# Shaping an antibody against an acyl-CoA dehydrogenase

The target, an Actinomycetota acyl-CoA dehydrogenase or possibly one domain of it: MADVSFEKDILPLFTETDIDHMNDQGVMLSDYDYMKEPDNAADVLRTLEDGSMPPTWGGGGGAWSEDKVALFRSWAEGGYKP

The starting antibody Fv: VH: EVKLLESGPGLVQPSQTLSLTCTVSGFSLSKAVVSWVRQPPGKGLEWIAAITVGGRATYNSALKSRLSINRDTSKSQVFLKMNSLQTEDTAIYFCTREKFPFSLAYWGPGTMVTVSS VL: DIQMTQSPPSLSASLGDKVTITCQASQDIKKFVAWYQQKPGKAPRQLIRYADSLSLGTPSRFSGSGSGRDFSFSISNVASEDIASYYCLQAYSLKTFGAGTKLEIK

In silico complex, binder last:
Amino acid sequence: MADVSFEKDILPLFTETDIDHMNDQGVMLSDYDYMKEPDNAADVLRTLEDGSMPPTWGGGGGAWSEDKVALFRSWAEGGYKP
Amino acid sequence: EVKLLESGPGLVQPSQTLSLTCTVSGFSLSKAVVSWVRQPPGKGLEWIAAITVGGRATYNSALKSRLSINRDTSKSQVFLKMNSLQTEDTAIYFCTREKFPFSLAYWGPGTMVTVSS
Amino acid sequence: DIQMTQSPPSLSASLGDKVTITCQASQDIKKFVAWYQQKPGKAPRQLIRYADSLSLGTPSRFSGSGSGRDFSFSISNVASEDIASYYCLQAYSLKTFGAGTKLEIK
């Protein structure tokens, strides 16, 4: 499987609205150092998998497709590459 | 390591304004949400206010008209003010830091506030 | 406002028992529930986050489950150090604690 990059593959999956709203809540989706931490990535992945994130309130993008969630999961399983 | 420490006046009179300070260390207020929770003696926990990473305030709807939350990020301090104090506001006041998924993971030891004439 | 109805208000258990505490939310809150232990004179300690994930340092005899509106918290093999009050918290919209459950050991 090709290596999945945070900057190239994962970051673009989030809308600017998602990033702004979640940053305001202390979840720094656009910060590689935050997202590469296994516990942070695992908590984000779980909420993506069950459709709880991204939230729809405040104009956010809403639940991800299974393809986007799988790509995030591959990134985490592949070692959180930058 | 994450630490939070509350300070306040201890004893205040009814109708006065409560001023509480939470001093934090081990994280930046510009990157974390901090909340206040209170607990009247012998009673349960009540969330009362939060200040977001961007400095936006949220409040418990029942108390909103009497509350103000602010911060000074350069001093690592969060401030809570509560107007028009009544004896029912007697409680231990805790400050806490949120951790995703939005639960209150880190707590200070709390500070007792007694509202008595 | 989201309400959290916690029951029972108190429990009495023998050492080694399994006990279960429940919380019901007034609306769908997904899995945004946490469970806290509070010993007298101390700050609450988070035991469970996101309905079913153990927080760091939580013994495995503690567990949580549920999604939507109905949530459970259990202690298997109750020990004397489990004497405390227990609270659920919803964190879906603002924050609301349940009323608490006081656990006593006979």
């Amino acid at each position: 499987m090709a290596d999945v990059s945070f900057e190239k593959d994962i970051l673009p999956l989030f809308t600017e609205t998602d990033i702004d709203h979640m940053n305001d809540q202390g979840v720094m989706l656009s910060d590689y150092d935050y997202m590469k931490e296994p516990d942070n990535a695992a908590d984000v992945l779980r909420t993506l998998e069950d459709g709880s994130m991204p939230p729809t309130w405040g104009g956010g993008g809403g639940a991800w497709s299974e393809d986007k969630v799988a790509l995030f999961r591959s990134w985490a399983e592949g070692g959180y590459k930058p | 390591e994450v630490k939070l420490l509350e300070s306040g006046p201890g004893l205040v009179q009814p109708s006065q304004t409560l001023s509480l300070t939470c001093t934090v260390s081990g994280f930046s207020l510009s990157k974390a949400v901090v909340s206040w929770v209170r607990q009247p003696p012998g009673k349960g926990l009540e969330w009362i206010a939060a200040i977001t990473v961007g400095g936006r305030a949220t409040y418990n709807s029942a108390l909103k008209s009497r509350l103000s939350i602010n911060r000074d990020t350069s001093k690592s301090q969060v401030f809570l003010k509560m107007n028009s104090l009544q004896t029912e506001d007697t409680a231990i006041y805790f400050c806490t830091r949120e951790k995703f998924p939005f639960s209150l993971a880190y707590w200070g030891p709390g500070t007792m506030v007694t509202v008595s004439s | 406002d989201i309400q959290m109805t916690q029951s029972p208000p108190s429990l009495s258990a023998s050492l080694g028992d399994k006990v279960t505490i429940t919380c019901q939310a007034s609306q769908d809150i997904k899995k945004f529930v946490a469970w806290y232990q509070q010993k007298p004179g101390k700050a609450p300690r988070q035991l469970i986050r996101y309905a079913d994930s153990l927080s760091l340092g939580t013994p495995s005899r503690f567990s949580g489950s549920g999604s939507g509106r109905d949530f459970s918290f259990s202690i298997s093999n109750v020990a004397s150090e489990d004497i405390a009050s227990y609270y659920c918290l919803q964190a879906y919209s603002l924050k609301t604690f349940g009323a608490g459950t006081k656990l006593e050991i006979k």

The site spans two helices and their adjoining loops, roughly Asp20 to Met28 and Asp43 to Trp57. Antibody residues carry the prefix H: for the heavy chain or L: for the light chain, numbered sequentially along each; unprefixed residues are the target's. All structures and binding outcomes here are model predictions, not measurements. The starting antibody serves as the current lead until a variant outperforms it.

## The heavy-chain loops and their light-chain neighbours

Trial 1 puts leucine in place of H:Val53, a CDR-H2 residue that rests against Asn23 and Asp24 and hydrogen-bonds to Asp24, backbone to backbone. Honestly, the mutant looks like a step backward in predicted binding. Leucine lies against Gly26 and Met28 instead, and H:Phe102 reaches Val27, but these gains apparently do not repay the lost backbone bond.

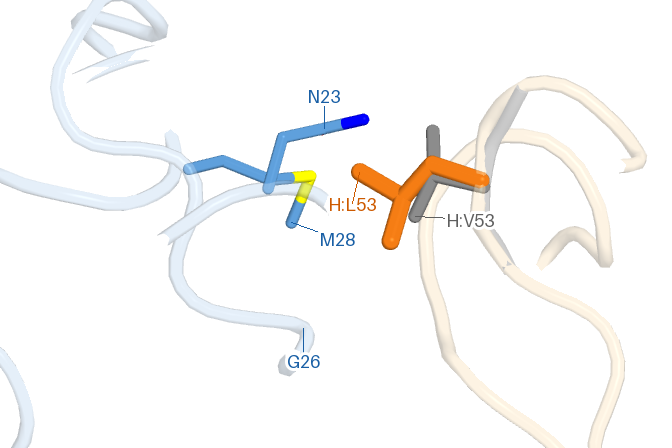
Leucine in place of H:Val53 near Asn23, Gly26 and Met28, with the old binder laid onto the new pose; close-ups show old side chains gray, new ones orange and target residues blue. Here and below, any dashes link polar atoms that lie close in one sampled model; the discussion ignores those that don't recur across predictions.

Trial 2 puts alanine in place of H:Phe100 and threonine in place of L:Ser53. The CDR-H3 phenylalanine nestles among Met22, Val27, Asp43, Val44, Thr47 and Met53; the serine hydrogen-bonds to Arg46. Should these swaps be adopted, the target is predicted to be held far more weakly. Alanine only grazes Asp43, the antibody shifts, and L:Asp52 loses its salt bridge to Arg46. Threonine keeps the hydrogen bond, so the emptied, largely hydrophobic pocket is the likelier cause.

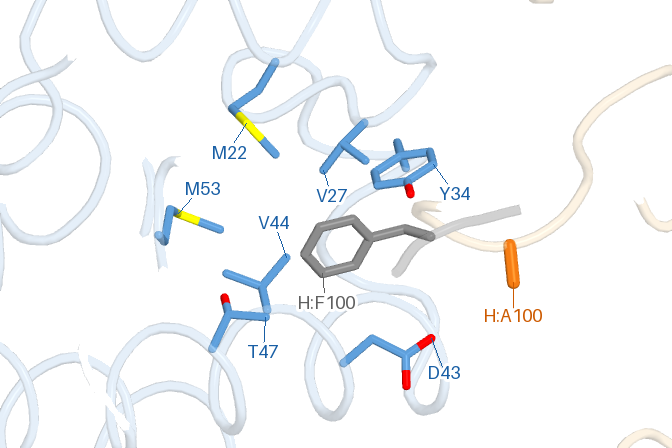
Alanine in place of H:Phe100, with Met22, Val27, Val44 and Met53.

Trial 3 combines tryptophan in place of H:Thr52, leucine in place of H:Arg56, valine in place of L:Arg49 and tyrosine in place of L:Asp52. The threonine hydrogen-bonds to Asp24, and the others form salt bridges with Asp24, Asp43 and Arg46, respectively. Against the current lead, this set likely loses heavily on predicted binding. No reliable pose emerges. Removing so much polar pairing may be responsible, but no single swap can be blamed.

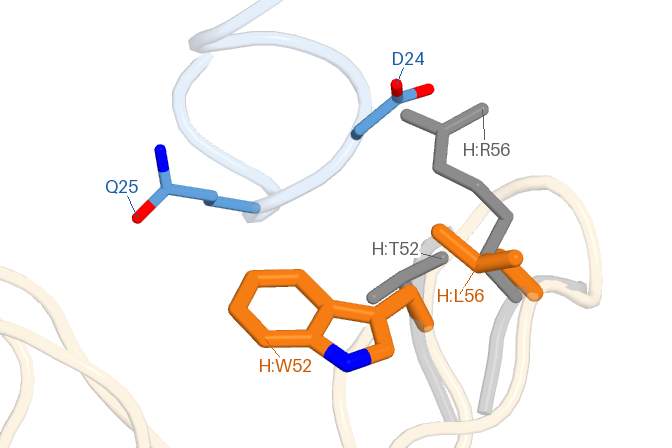
Tryptophan in place of H:Thr52 and leucine in place of H:Arg56, with Asp24 and Gln25.

Trial 4 puts valine in place of H:Phe100, leucine in place of H:Phe102, phenylalanine in place of L:Lys30 and glutamate in place of L:Asp52. Alongside the pocket ring, H:Phe102 covers Met22 and Gln25, L:Lys30 brushes Ser52, and L:Asp52 pairs with Arg46. The variant's computed affinity probably sinks far below the current lead's. Its placement is uncertain, though losing both CDR-H3 rings plausibly strips out much of the central packing.

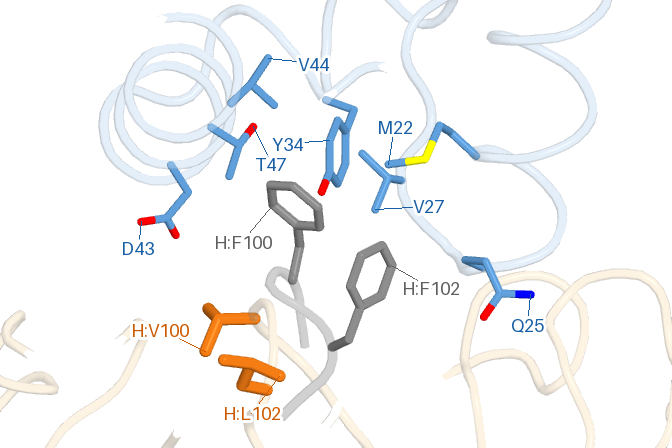
Valine in place of H:Phe100 and leucine in place of H:Phe102, laid onto the earlier pose, with Met22, Gln25 and Val27.

Trial 5 puts leucine in place of L:Phe32, which leans on Ser52 from CDR-L1. Honestly, the mutant looks like a wash in the prediction, and the phenylalanine stays. Leucine meets Ser52 too, while L:Tyr50 trades packing on Asp50 for a hydrogen bond to the Arg46 backbone. This contact seems not to need a ring.

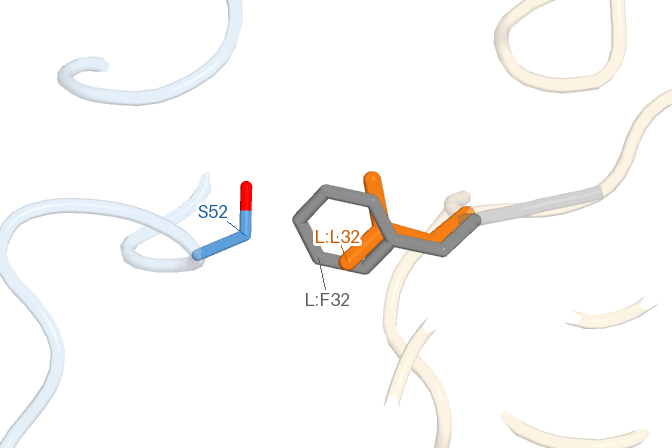
Leucine in place of L:Phe32, beside Ser52.

## The pocket between the helices

Trial 6 puts serine in place of H:Thr52, tyrosine in place of H:Gly54, asparagine in place of H:Phe100 and glycine in place of L:Tyr50. The threonine and the glycine backbone hydrogen-bond to Asp24, and the phenylalanine fills the pocket. L:Tyr50 lies along Arg46, Thr47 and Asp50, hydrogen-bonding to Asp50 and Ser52. With these swaps, the modelled hold on the target is much weaker, and no dependable pose remains. Asparagine probably suits the greasy pocket poorly, but the other swaps may contribute.

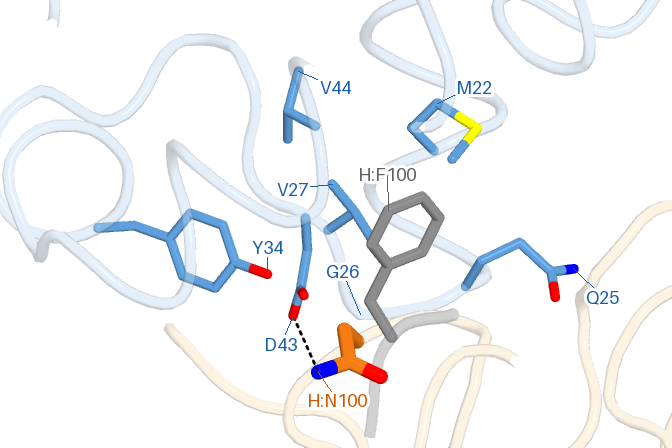
Asparagine in place of H:Phe100, with Met22, Val27 and Val44.

Trial 7 puts isoleucine in place of H:Phe100 alone, at the pocket lined by Met22, Val27, Val44 and Met53. Against the current lead, isoleucine is predicted to lose by a wide margin. The complex has no trustworthy arrangement, and this time one swap is responsible. Hydrophobicity alone appears insufficient: the pocket probably needs the ring's size and flat shape.

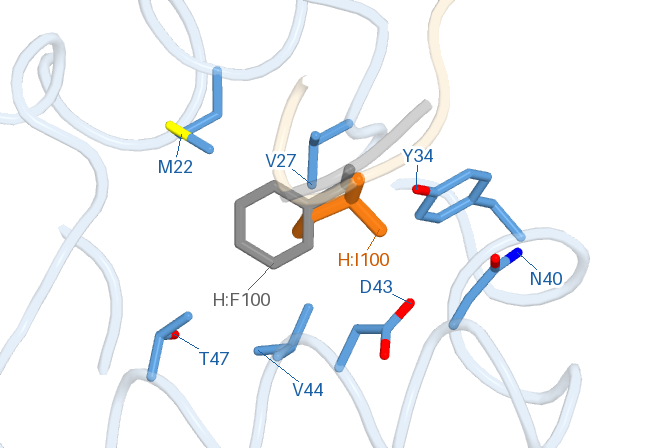
Isoleucine in place of H:Phe100, with Met22, Val27, Val44 and Thr47.

## The light chain around Arg46

Trial 8 puts glutamate in place of H:Ala57, which makes no lasting contact, and glycine in place of L:Lys31, whose positive charge sits near Arg46. The variant's predicted affinity probably stays level with the current lead's, so neither swap is kept. Glutamate finds no partner and glycine just skims Asp50. Any repulsion from the lysine seems to cost little.

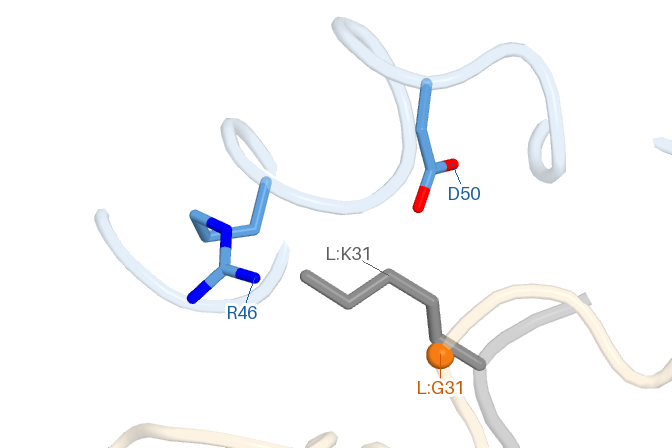
Glycine in place of L:Lys31, with Arg46 and Asp50.

Trial 9 puts glutamate in place of L:Ser53, the CDR-L2 residue hydrogen-bonded to Arg46. Honestly, the mutant looks like an improvement in predicted binding, and it becomes the current lead. Glutamate joins L:Asp52 in salt-bridging Arg46. Replacing a neutral hydrogen bond with a charge pair apparently outweighs sitting near the negative Asp43.

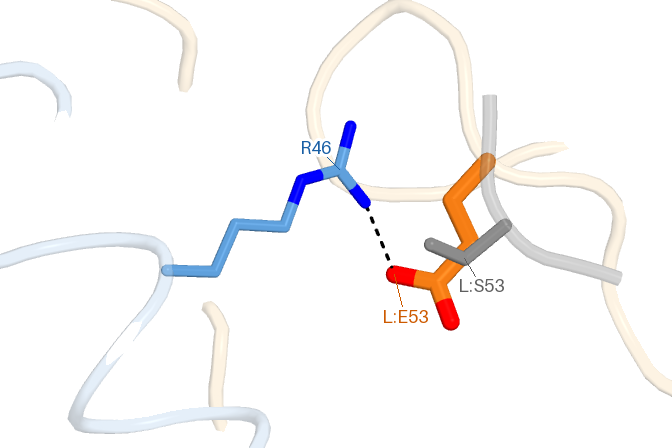
Glutamate in place of L:Ser53, beside Arg46.

Trial 10 puts lysine in place of H:Arg56, leucine in place of H:Phe100, asparagine in place of L:Tyr50 and alanine in place of L:Tyr92. In order, the old residues pair with Asp24, fill the pocket, cover Arg46 through Ser52, and touch Trp57. Should this set be adopted, the target is expected to be held far more weakly. The pose is unresolved; shedding aromatic surface on both chains is a plausible cause.

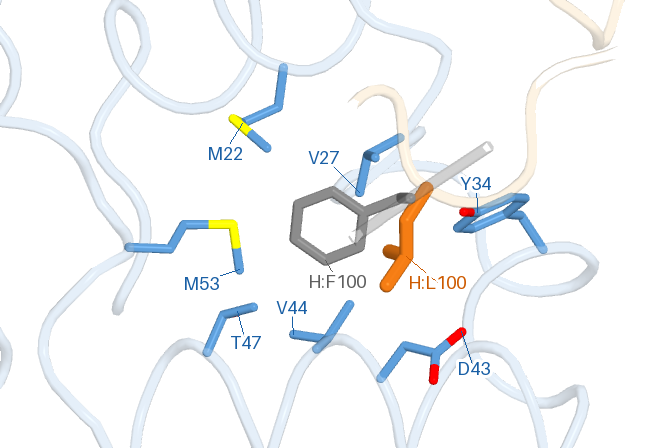
Leucine in place of H:Phe100, with Met22, Val27, Val44 and Met53.

Trial 11 puts tyrosine in place of L:Arg49, a framework residue salt-bridged to Asp43. Against the current lead, tyrosine likely ties on predicted binding and is not kept. It makes no steady contact, but L:Glu53 now lies against Arg46 and is no longer close to Asp43. Either that compensates, or the bridge contributes little.

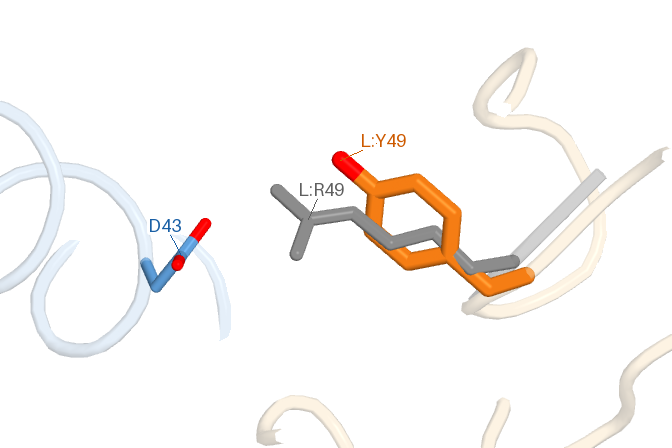
Tyrosine in place of L:Arg49, near Asp43.

## CDR-H2 at Asp24 and its partners across the site

Trial 12 puts arginine in place of H:Val53, backbone-bonded to Asp24, and methionine in place of L:Glu53, paired with Arg46. The variant's modelled affinity probably falls well below the current lead's. Arginine keeps the backbone bond and touches Asn23, Asp24 and Gly26, while methionine merely rests on Arg46. The lost salt bridge is a likely contributor, though arginine's bulk may also matter.

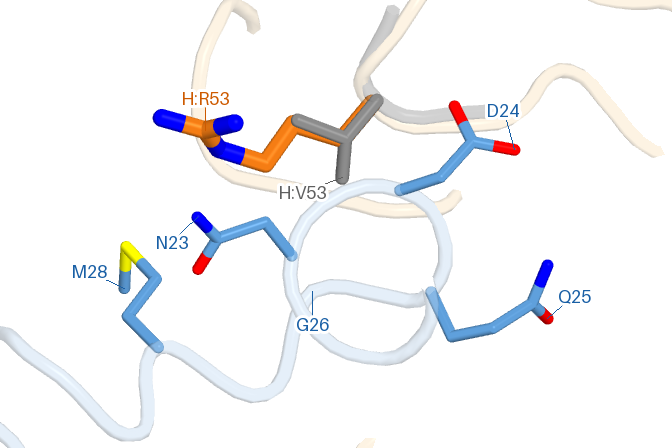
Arginine in place of H:Val53, with Asn23, Asp24 and Gly26.

Trial 13 returns to leucine in place of H:Val53, now with L:Glu53 present; the valine still packs and bonds against Asp24. Honestly, the mutant again looks like a step backward in the prediction. Leucine once more leaves Asp24 for Gly26 and Met28, suggesting that the compact valine better lets the backbones meet.

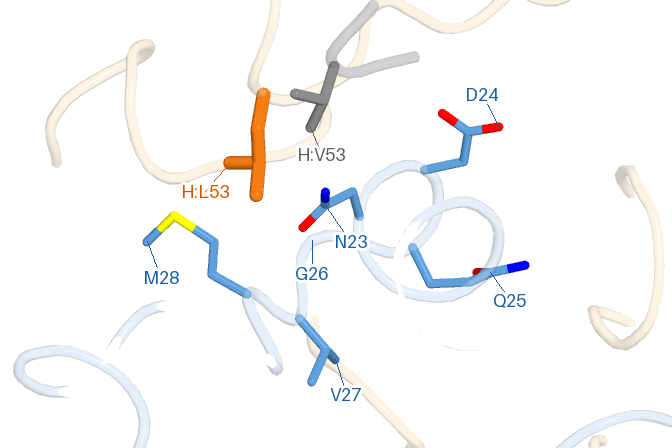
Leucine in place of H:Val53, with Asp24, Gly26 and Met28.

Trial 14 puts lysine in place of H:Gly54, whose backbone bonds to Asp24, and methionine in place of L:Lys31, near Arg46. With this pair, the target is predicted to be held more tightly, and both swaps enter the current lead. Lysine preserves the bond and adds packing on Asp24. Methionine lightly touches Arg46, Asp50 and Ser52, and L:Glu53 settles against Arg46. Extra packing and relieved repulsion may both help; the trial cannot separate them.

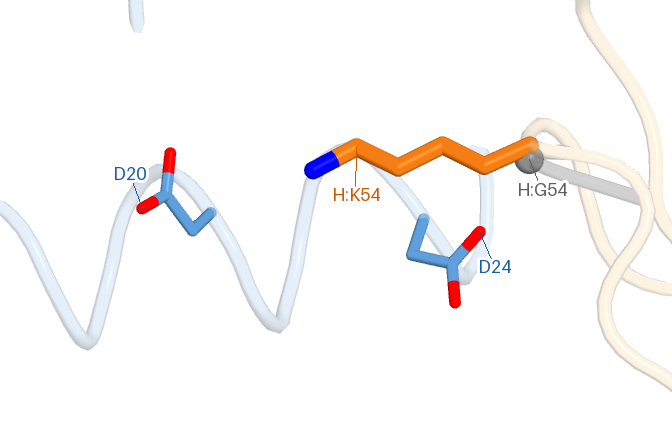
Lysine in place of H:Gly54, with Asp20 and Asp24.

Trial 15 puts lysine in place of H:Arg56, the salt-bridge partner of Asp24, and leucine in place of the pocket residue H:Phe100. Against the current lead, the pair likely loses badly on computed binding. Lysine keeps the charge but not the contact. Leucine reaches Val27, Asp43 and Val44 yet misses Met22, Thr47 and Met53. Both side chains seem to fall short, so even conservative swaps need checking for reach.

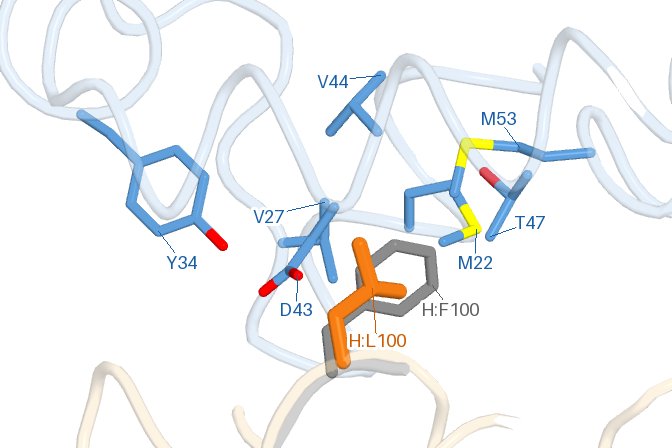
Leucine in place of H:Phe100, with Met22, Val27, Thr47 and Met53.

Trial 16 puts leucine in place of H:Lys54, glycine in place of L:Met31, threonine in place of L:Glu53 and phenylalanine in place of L:Tyr92. The lysine lies on Asp24, the methionine brushes Arg46 and its neighbours, the glutamate bridges Arg46, and the tyrosine meets Trp57. The variant's predicted affinity probably drops below the current lead's. Leucine retains the Asp24 contacts, but threonine scarcely reaches Arg46, and glycine and phenylalanine disengage. The light-chain losses are the likelier explanation.

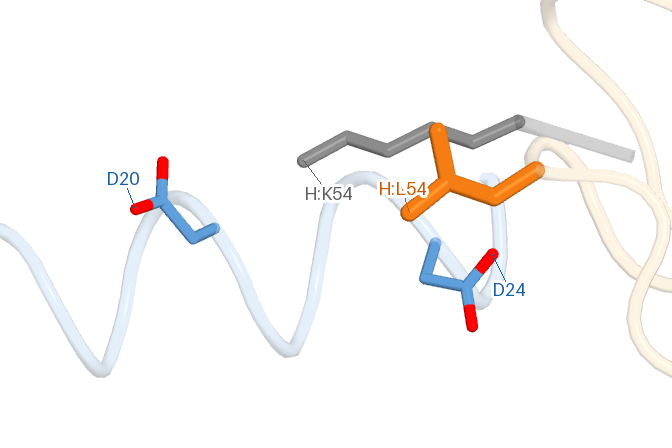
Leucine in place of H:Lys54, with Asp20 and Asp24.

## Gln25 and the rim

Trial 17 puts aspartate in place of H:Thr58, glutamine in place of H:Glu98, valine in place of L:Ile29 and leucine in place of L:Lys30. H:Glu98 only grazes Gln25, L:Lys30 now rests on Ser52, and the other two make no steady contact. Honestly, this mutant looks like an improvement in modelled binding, and all four swaps join the current lead. Glutamine hydrogen-bonds to both the backbone and side chain of Gln25, leucine keeps the Ser52 contact, and aspartate and valine stay clear. An amide can donate hydrogen bonds where a carboxylate cannot, which may explain the gain, though glutamine is not tested alone.

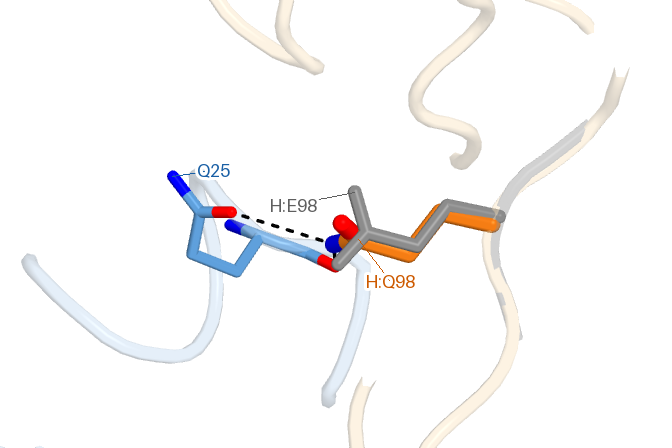
Glutamine in place of H:Glu98, beside Gln25.

Trial 18 puts asparagine in place of H:Lys54 and lysine in place of L:Met31. In the current lead, H:Lys54 also salt-bridges Asp20, while the methionine skims Arg46 and Ser52. Should both swaps be adopted, the target is expected to be held about equally tightly, so the lead stands. Asparagine exchanges the Asp20 bridge for another hydrogen bond to Asp24, and lysine pairs with Asp50 while sitting near Arg46. The gains and losses may cancel.

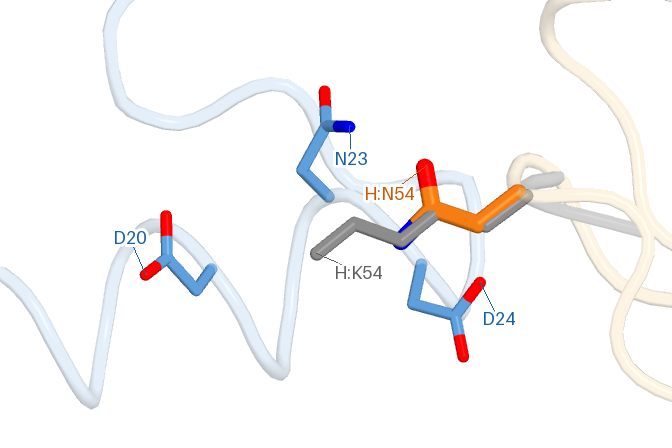
Asparagine in place of H:Lys54, with Asp20, Asn23 and Asp24.

## The whole interface

The best design comes from trial 17: VH: EVKLLESGPGLVQPSQTLSLTCTVSGFSLSKAVVSWVRQPPGKGLEWIAAITVKGRADYNSALKSRLSINRDTSKSQVFLKMNSLQTEDTAIYFCTRQKFPFSLAYWGPGTMVTVSS VL: DIQMTQSPPSLSASLGDKVTITCQASQDVLMFVAWYQQKPGKAPRQLIRYADELSLGTPSRFSGSGSGRDFSFSISNVASEDIASYYCLQAYSLKTFGAGTKLEIK

It carries H:Lys54, H:Asp58, H:Gln98, L:Val29, L:Leu30, L:Met31 and L:Glu53. Its interface is confidently modelled, and it is predicted to bind far better than the starting antibody.

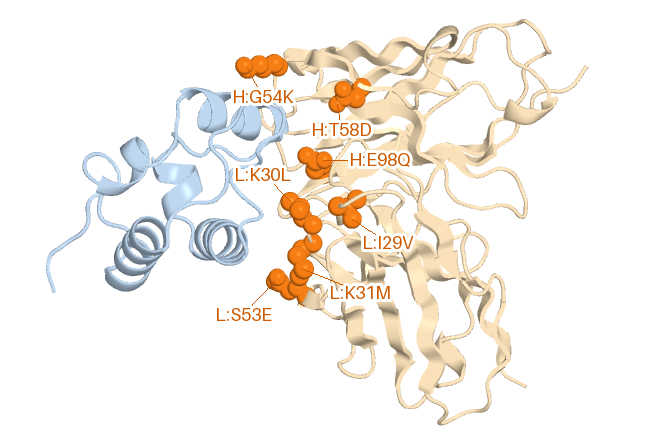
The final complex, with the target pale blue, the binder pale orange and side chains that differ from the start as orange spheres.

Above all, the predictions favor phenylalanine at H:100, filling the pocket between the helices; every variant with a smaller or aliphatic residue there fares far worse. Around Arg46 they favor acidic partners, L:Asp52 and especially L:Glu53, the one gain traced to a single swap. At Asp24 they favor compact H:Val53 with its backbone bond, flanked by polar H:Thr52 and far-reaching H:Arg56. H:54 accepts a side chain such as lysine or asparagine, and Gln25 seems to suit an amide at H:98. H:Phe102 and L:Tyr50 supply aromatic packing, although neither is tested alone. L:31, L:32 and L:49 look more forgiving.

The predictions argue against shrinking the pocket ring, enlarging H:53, neutralizing L:53, or removing several polar anchors at once.